# Designing a minibinder against a four helix bundle protein

The target is a four helix bundle protein from *Persicimonas caeni*.

Target sequence: MRYKRKYTRPHENWVIWKLAMTLCGLTYRITKQIPRDEMWGLQSQMRRAAVSIPSYIAEGAAKGTSRQLRKFLYDSRASLSELETQLKICDDIGFIHAKDIDSAYRVIDNLSPALQAFITSVEGQIKT

Starting binder: SLKAAAEKLYRKFKENPEKVARQIVAAAKKDVNALQRLSNIVFPDGPSPDYTLVLAEVIGDVKDEGATSPEEVLKIIEEVIERQ

Predicted structure:
């Protein structure tokens, strides 16, 4: 039996947050393929980057101004770029099966443009 | 499951094929508002990993095949269901 939350936060409706949450879960699943001697290296780094993406979106949404939201959206975009690079490393080295790399990139192909468009929209709301 | 998620997308598509197909085709062209509207249709209560992966697969196939009509999009959705 799962606890049902009484309220959902506004950012939980945002497609960027929904996609980021999925990418995070996917990253945890596929990084199990990374060799055990990378448990405290590449695997840990990828999982931290993956958690940061939706976490920065949520943190920015909880702030009270568009300038603060923009700041955290930049941090989220940076974490996404880091994870993209780490996925490329895993693909090149062969740590993760190509099918799973492709699945992650299919989600990223939707998340990255959406996050950028959202940043652009927030920037348009900021004056001076 | 991925198959259950694909079948739910199929059911949502059948409720309004013209509207849903238009959103999928637009999302394949990187229209973020279309992607947001699709997420509201498919994930109204929060993120769903299976639905997200299926939707991303359908959008990718629509882009790769150049599908533009509800009939073409429906065929892609049916193919995604069958390979799950």
């Amino acid at each position: 039996m799962r606890y049902k939350r009484k309220y959902t936060r506004p950012h939980e409706n945002w497609v960027i947050w929904k996609l980021a949450m999925t990418l995070c879960g996917l990253t945890y699943r596929i990084t199990k393929q990374i060799p055990r001697d990378e448990m405290w290296g590449l695997q840990s780094q990828m999982r931290r980057a993956a958690v940061s993406i939706p976490s920065y979106i949520a943190e920015g949404a909880a702030k009270g101004t568009s300038r603060q939201l923009r700041k955290f959206l930049y941090d989220s975009r940076a974490s996404l770029s880091e994870l993209e690079t780490q996925l490329k490393i895993c693909d090149d080295i062969g740590f993760i099966h190509a099918k799973d790399i492709d699945s992650a990139y299919r989600v990223i192909d939707n998340l990255s443009p959406a996050l950028q468009a959202f940043i652009t929209s927030v920037e348009g709301q900021i004056k001076t | 499951s991925l198959k259950a998620a694909a079948e739910k997308l199929y059911r949502k598509f059948k409720e309004n094929p013209e509207k849903v197909a238009r959103q999928i085709v637009a999302a394949a062209k990187k229209d973020v508002n279309a992607l947001q509207r699709l997420s509201n249709i498919v994930f109204p209560d929060g993120p769903s990993p299976d639905y997200t992966l299926v939707l991303a697969e359908v959008i990718g196939d629509v882009k790769d095949e150049g599908a533009t009509s509800p009939e073409e999009v429906l065929k892609i959705i049916e193919e995604v269901i069958e390979r799950q």

Every structure and binding outcome here comes from computer prediction rather than measurement.

## V to S at position 32

Changing V to S at position 32 should make binding weaker than in the starting design, our first template. The binder's loop residue V32 rests against the target's A114 and A117, while the mutant has no reliable docking position. A polar hydroxyl is probably a poor partner for those methyl groups.

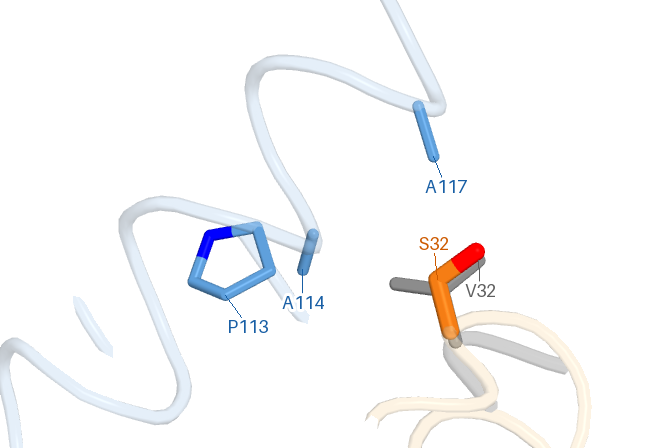
V to S at position 32, overlaid on the template's pose near target P113, A114 and A117, with the old side chain gray, the new one orange and target residues blue. Here and below, any dashes link polar atoms that lie close in one sampled model; the text counts only contacts that most of the models share.

## K to Y at position 30, Q to M at position 36

Predicted affinity after these changes turns out lower. Loop residue K30 only grazes target D109 and P113, but Q36, in the binder's third helix, touches target V15 and hydrogen-bonds to the backbone of N13 and V15. Methionine lacks glutamine's amide, a possible cause, though the mutant's placement is too uncertain to check.

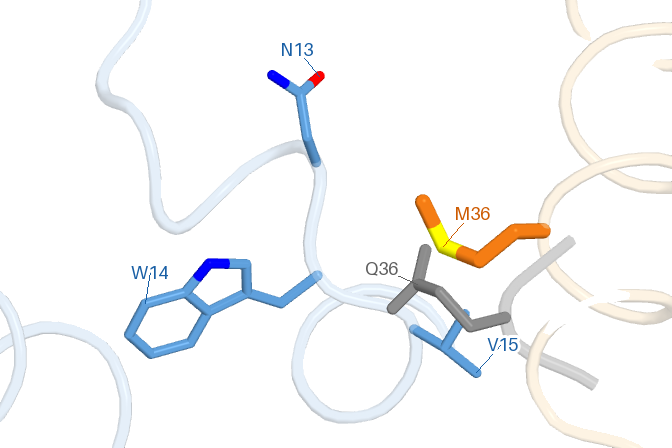
Q to M at position 36, beside target N13, W14 and V15.

## P to G at position 47, A to R at position 56

This mutant is predicted to bind less favorably than the template, and it finds no convincing pose. Loop residue P47 lies against target W17, K18 and M21, and A56, in the fourth helix, meets target R106. Glycine gives up contact surface and arginine brings like charges together, so either could be responsible.

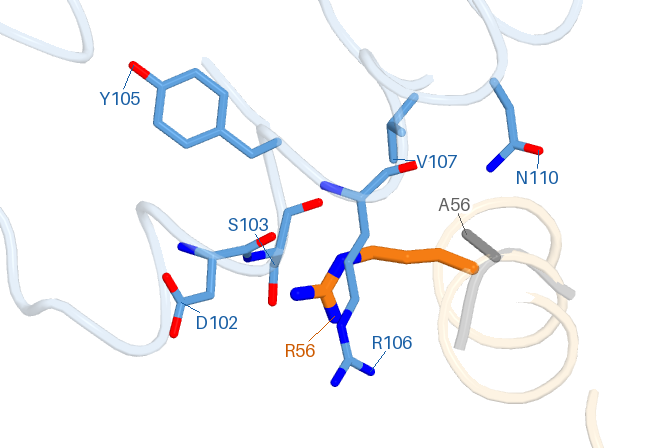
A to R at position 56, overlaid on the template's pose near target S103, R106, V107 and N110.

## K to E at position 30, L to F at position 35

Adding this pair should weaken binding. The template's L35, in the third helix, sits against target V15 and N110, and a rigid ring may fit there less well. Glutamate could also be repelled by target D109. With no dependable model of the complex, both remain guesses.

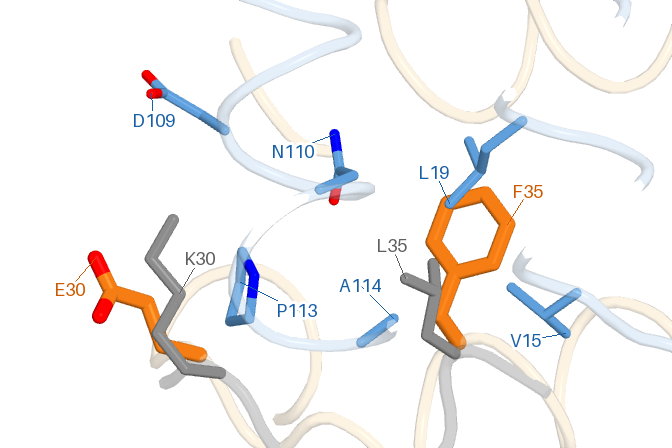
L to F at position 35 and K to E at position 30, with target V15, D109, N110 and P113.

## L to Y at position 35, Q to W at position 36

Computed affinity drops with these changes, and the binding arrangement becomes unclear. Both original residues touch target V15. Two large rings may crowd it, and tryptophan is unlikely to reproduce glutamine's bonds to the target backbone.

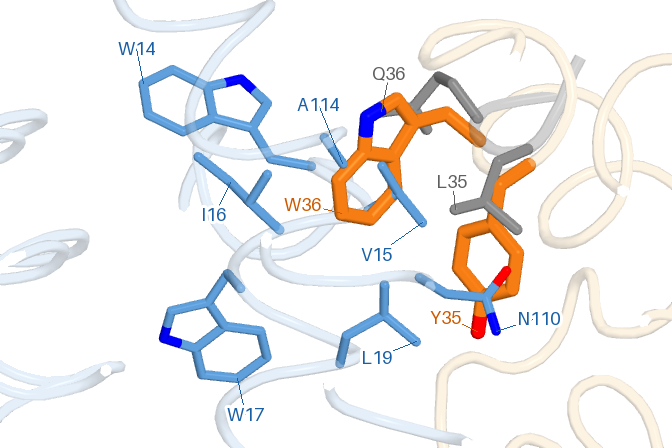
L to Y at position 35 and Q to W at position 36, overlaid on the template's pose near target W14, V15 and N110.

## I to V at position 59

The mutant is expected to bind less favorably than the template and cannot be placed with confidence. I59, in the fourth helix, only brushes target N110, so its contacts do little to explain the result.

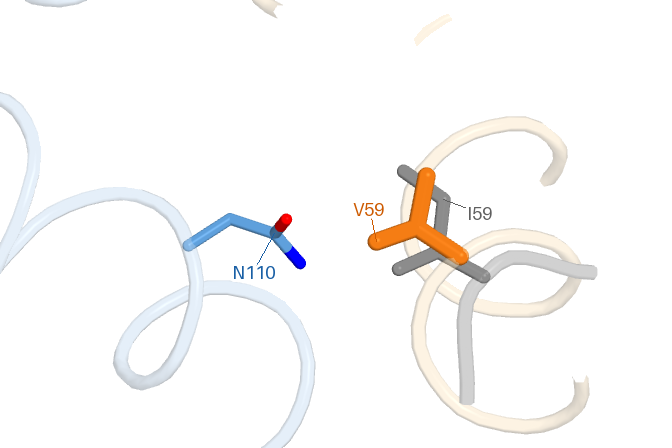
I to V at position 59, near target N110.

## P to F at position 47

This change should make binding tighter, and the mutant becomes the template. F47 meets the same target residues as proline did: W17, K18 and M21. Its broad ring probably covers their nonpolar surfaces better, including the lysine's hydrocarbon stem.

Elsewhere, binder T52 reaches target L19 and E57 gains a backbone hydrogen bond with target R106. Binder F43 loses touch with K18, and A56 with R106.

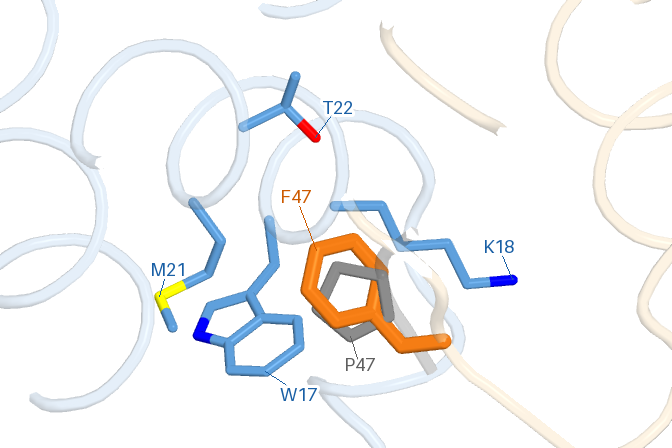
P to F at position 47, with target W17, K18, M21 and T22.

## Q to F at position 36, N to M at position 40

Predicted affinity after this pair is much lower, with no trustworthy pose. N40, in the third helix, has only a glancing contact with target N13. Losing the bonds from Q36 to the target backbone is the likelier explanation, though the changes are not tested separately.

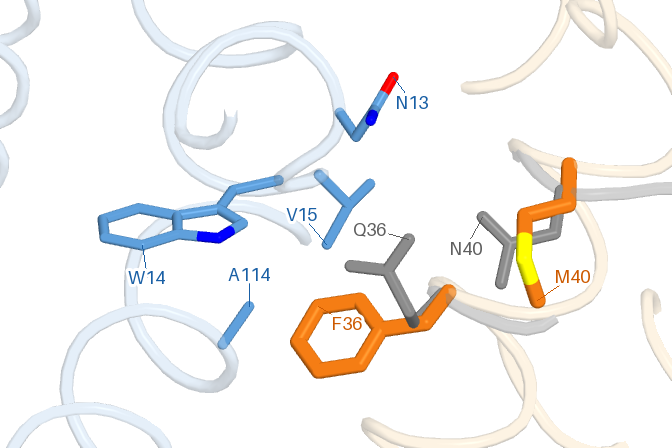
Q to F at position 36 and N to M at position 40, overlaid on the template's pose near target N13, W14 and V15.

## A to L at position 56

In simulations, this mutant is predicted to bind far more favorably, and it takes over as the template. Alanine at this point contacts only target V107, whereas leucine reaches L19, R106, V107 and N110. It appears to fill a partly hydrophobic hollow that alanine leaves open.

Binder F43 also regains target K18. The predicted gain comes despite losing the T52 contact with target L19, and both the E57 hydrogen bond and a D61 salt bridge to target R106.

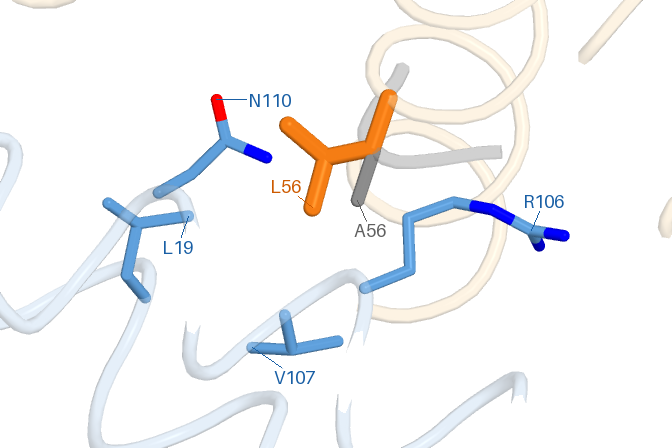
A to L at position 56, among target L19, R106, V107 and N110.

## L to N at position 35, F to L at position 47

These changes should make binding much weaker. N35 only skims target V15 and loses N110, while L47 keeps K18 but loses W17 and M21. Shrinking two hydrophobic contacts at once probably loosens the fit.

The binder also shifts. Its V32 leaves target P113 and A117, and Q36 loses its bond to N13, although T52 gains a hydrogen bond to target T22.

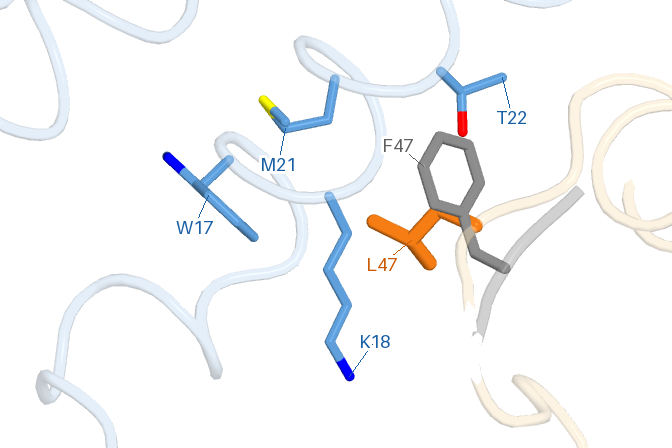
F to L at position 47, with the old binder overlaid on the new pose near target W17, K18, M21 and T22.

## P to S at position 49, T to V at position 52

Computed affinity rises, so both changes enter the template. In the fourth helix, S49 settles against target T22, which proline hardly reached, and V52 keeps threonine's contact with the same residue. Valine's extra methyl group may suit this spot, or removing proline may let the helix sit closer.

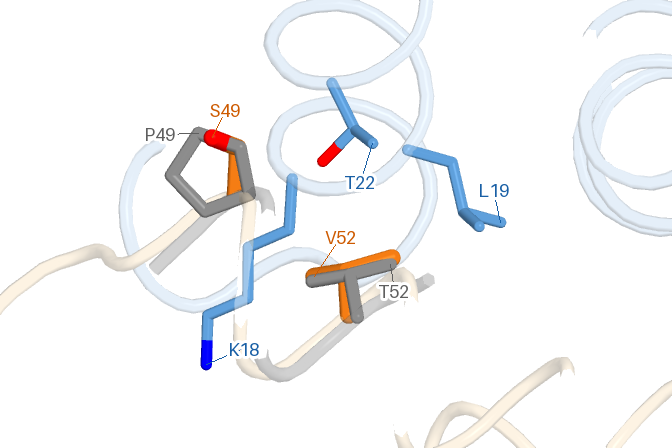
P to S at position 49 and T to V at position 52, with target K18, L19 and T22.

## K to G at position 30, E to K at position 78

This mutant is predicted to bind more favorably and becomes the template. Neither position 30 nor position 78, in the fifth helix, holds a lasting contact with the target before or after, so the interface offers no explanation.

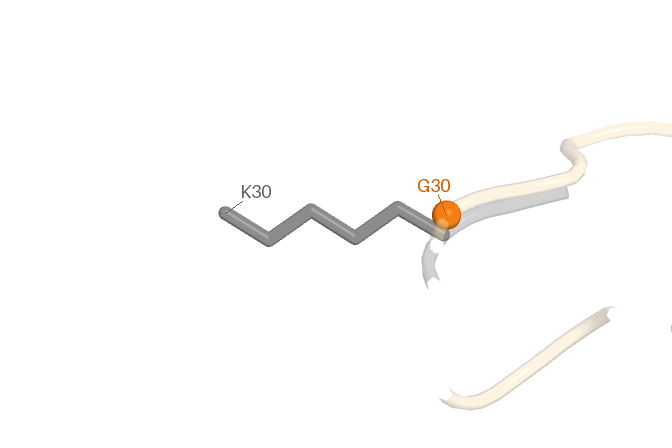
K to G at position 30, with no target residue close enough to draw.

## S to G at position 39

This change should weaken binding greatly. S39, in the third helix, touches target V15 and hydrogen-bonds to K18, while glycine keeps only a faint contact with K18. Binder V32 gains target A114, but L35 loses V15, Q36 loses W14 and F47 loses W17. The small polar serine seems to steady this whole stretch.

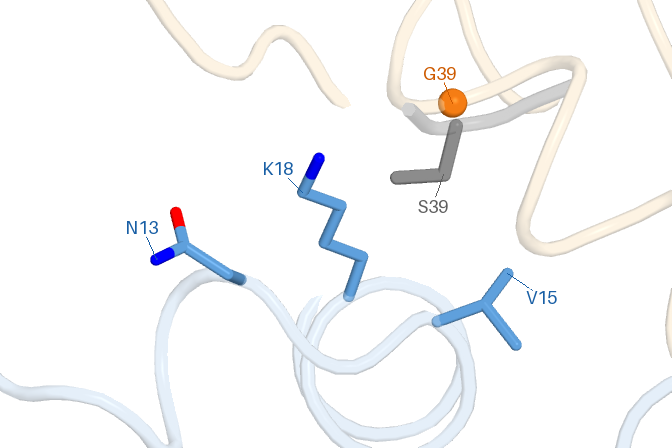
S to G at position 39, with target N13, V15 and K18.

## E to Y at position 57

Predicted affinity turns out lower. In the fourth helix, tyrosine lies against target R106, which glutamate only approached. Binder V32 trades target A117 for A114, and F43 loses K18, though S39 gains a backbone hydrogen bond to it. The ring may nudge the binder out of place, or the lost negative charge near R106 may matter.

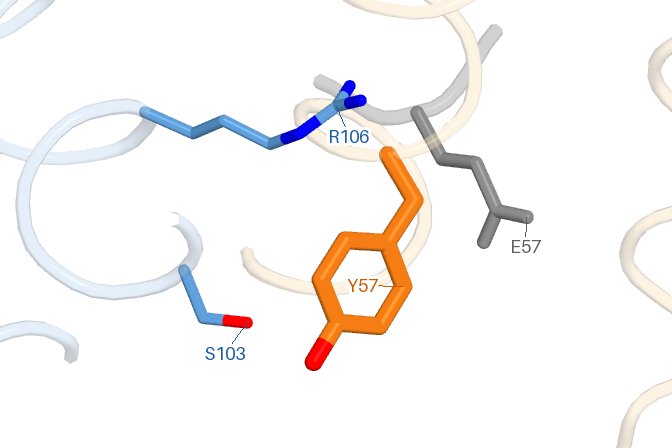
E to Y at position 57, beside target S103 and R106.

## R to K at position 22, S to V at position 39

In simulations, this mutant is predicted to bind far less favorably. Binder position 22, in the second helix, stays clear of the target. V39 touches target K18 but loses the hydrogen bond and the V15 contact. Binder V32 again swaps A117 for A114, F43 loses K18 and F47 loses W17. Like glycine, valine has no hydroxyl, suggesting that this group matters.

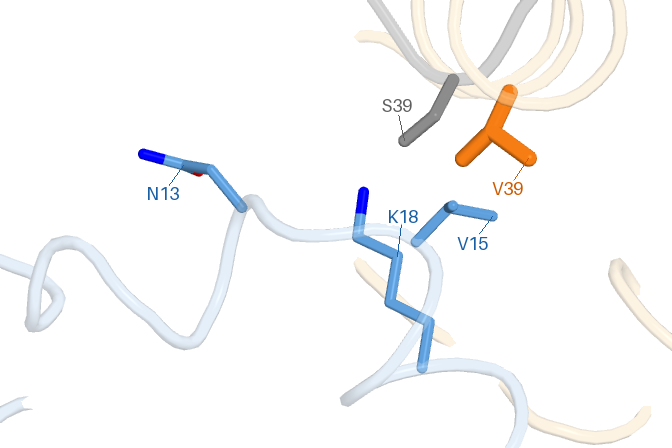
S to V at position 39, with target N13, V15 and K18.

## L to Y at position 35, L to N at position 56

Adding this pair should make binding much weaker, and no credible pose emerges. L35 normally meets target V15 and N110, and L56 nestles among L19, R106, V107 and N110. Tyrosine may be too bulky for the first site and asparagine too polar for the second.

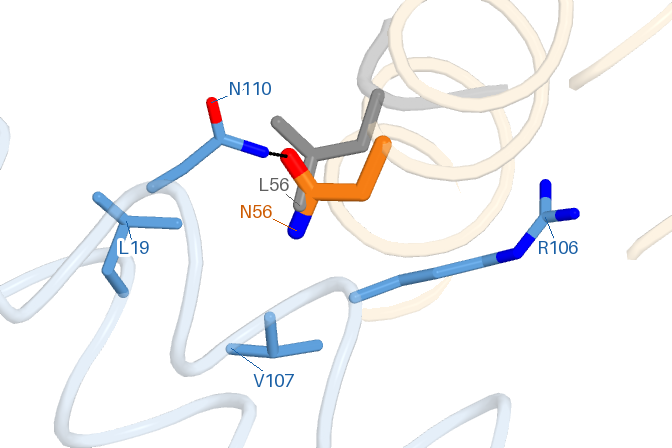
L to N at position 56, with target L19, R106, V107 and N110.

## The best design and what this target wants

The best design carries G30, F47, S49, V52, L56 and K78. It is predicted to bind far better than the starting design, with a confidently modelled interface.

Final binder: SLKAAAEKLYRKFKENPEKVARQIVAAAKGDVNALQRLSNIVFPDGFSSDYVLVLLEVIGDVKDEGATSPEEVLKIIKEVIERQ

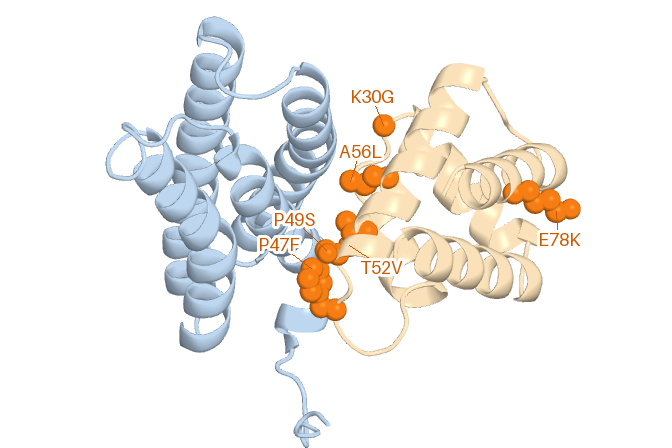
The final complex, with the target pale blue, the binder pale orange and side chains that differ from the start as orange spheres.

The predictions favor two hydrophobic anchors, each supported by a single change: leucine at binder position 56, among target L19, R106, V107 and N110, and phenylalanine at 47, across W17, K18, M21 and T22. Binder S49, V52 and L53 gather around target T22, while F43 adds contact with K18.

They also favor keeping nonpolar V32 against target P113 and A117, and L35 against V15 and N110. Polar groups are preferred where hydrogen bonds are available, with Q36 at the target's N13 and V15 backbone and S39 at K18.

The clearest things to avoid are serine at 32, glycine at 39, tyrosine at 57 and valine at 59. Rings or asparagine at 35, hydrophobic replacements at 36, valine at 39, glycine or leucine at 47 and polar residues at 56 also accompany weaker predicted binding, but only in double mutants, so their individual costs remain uncertain.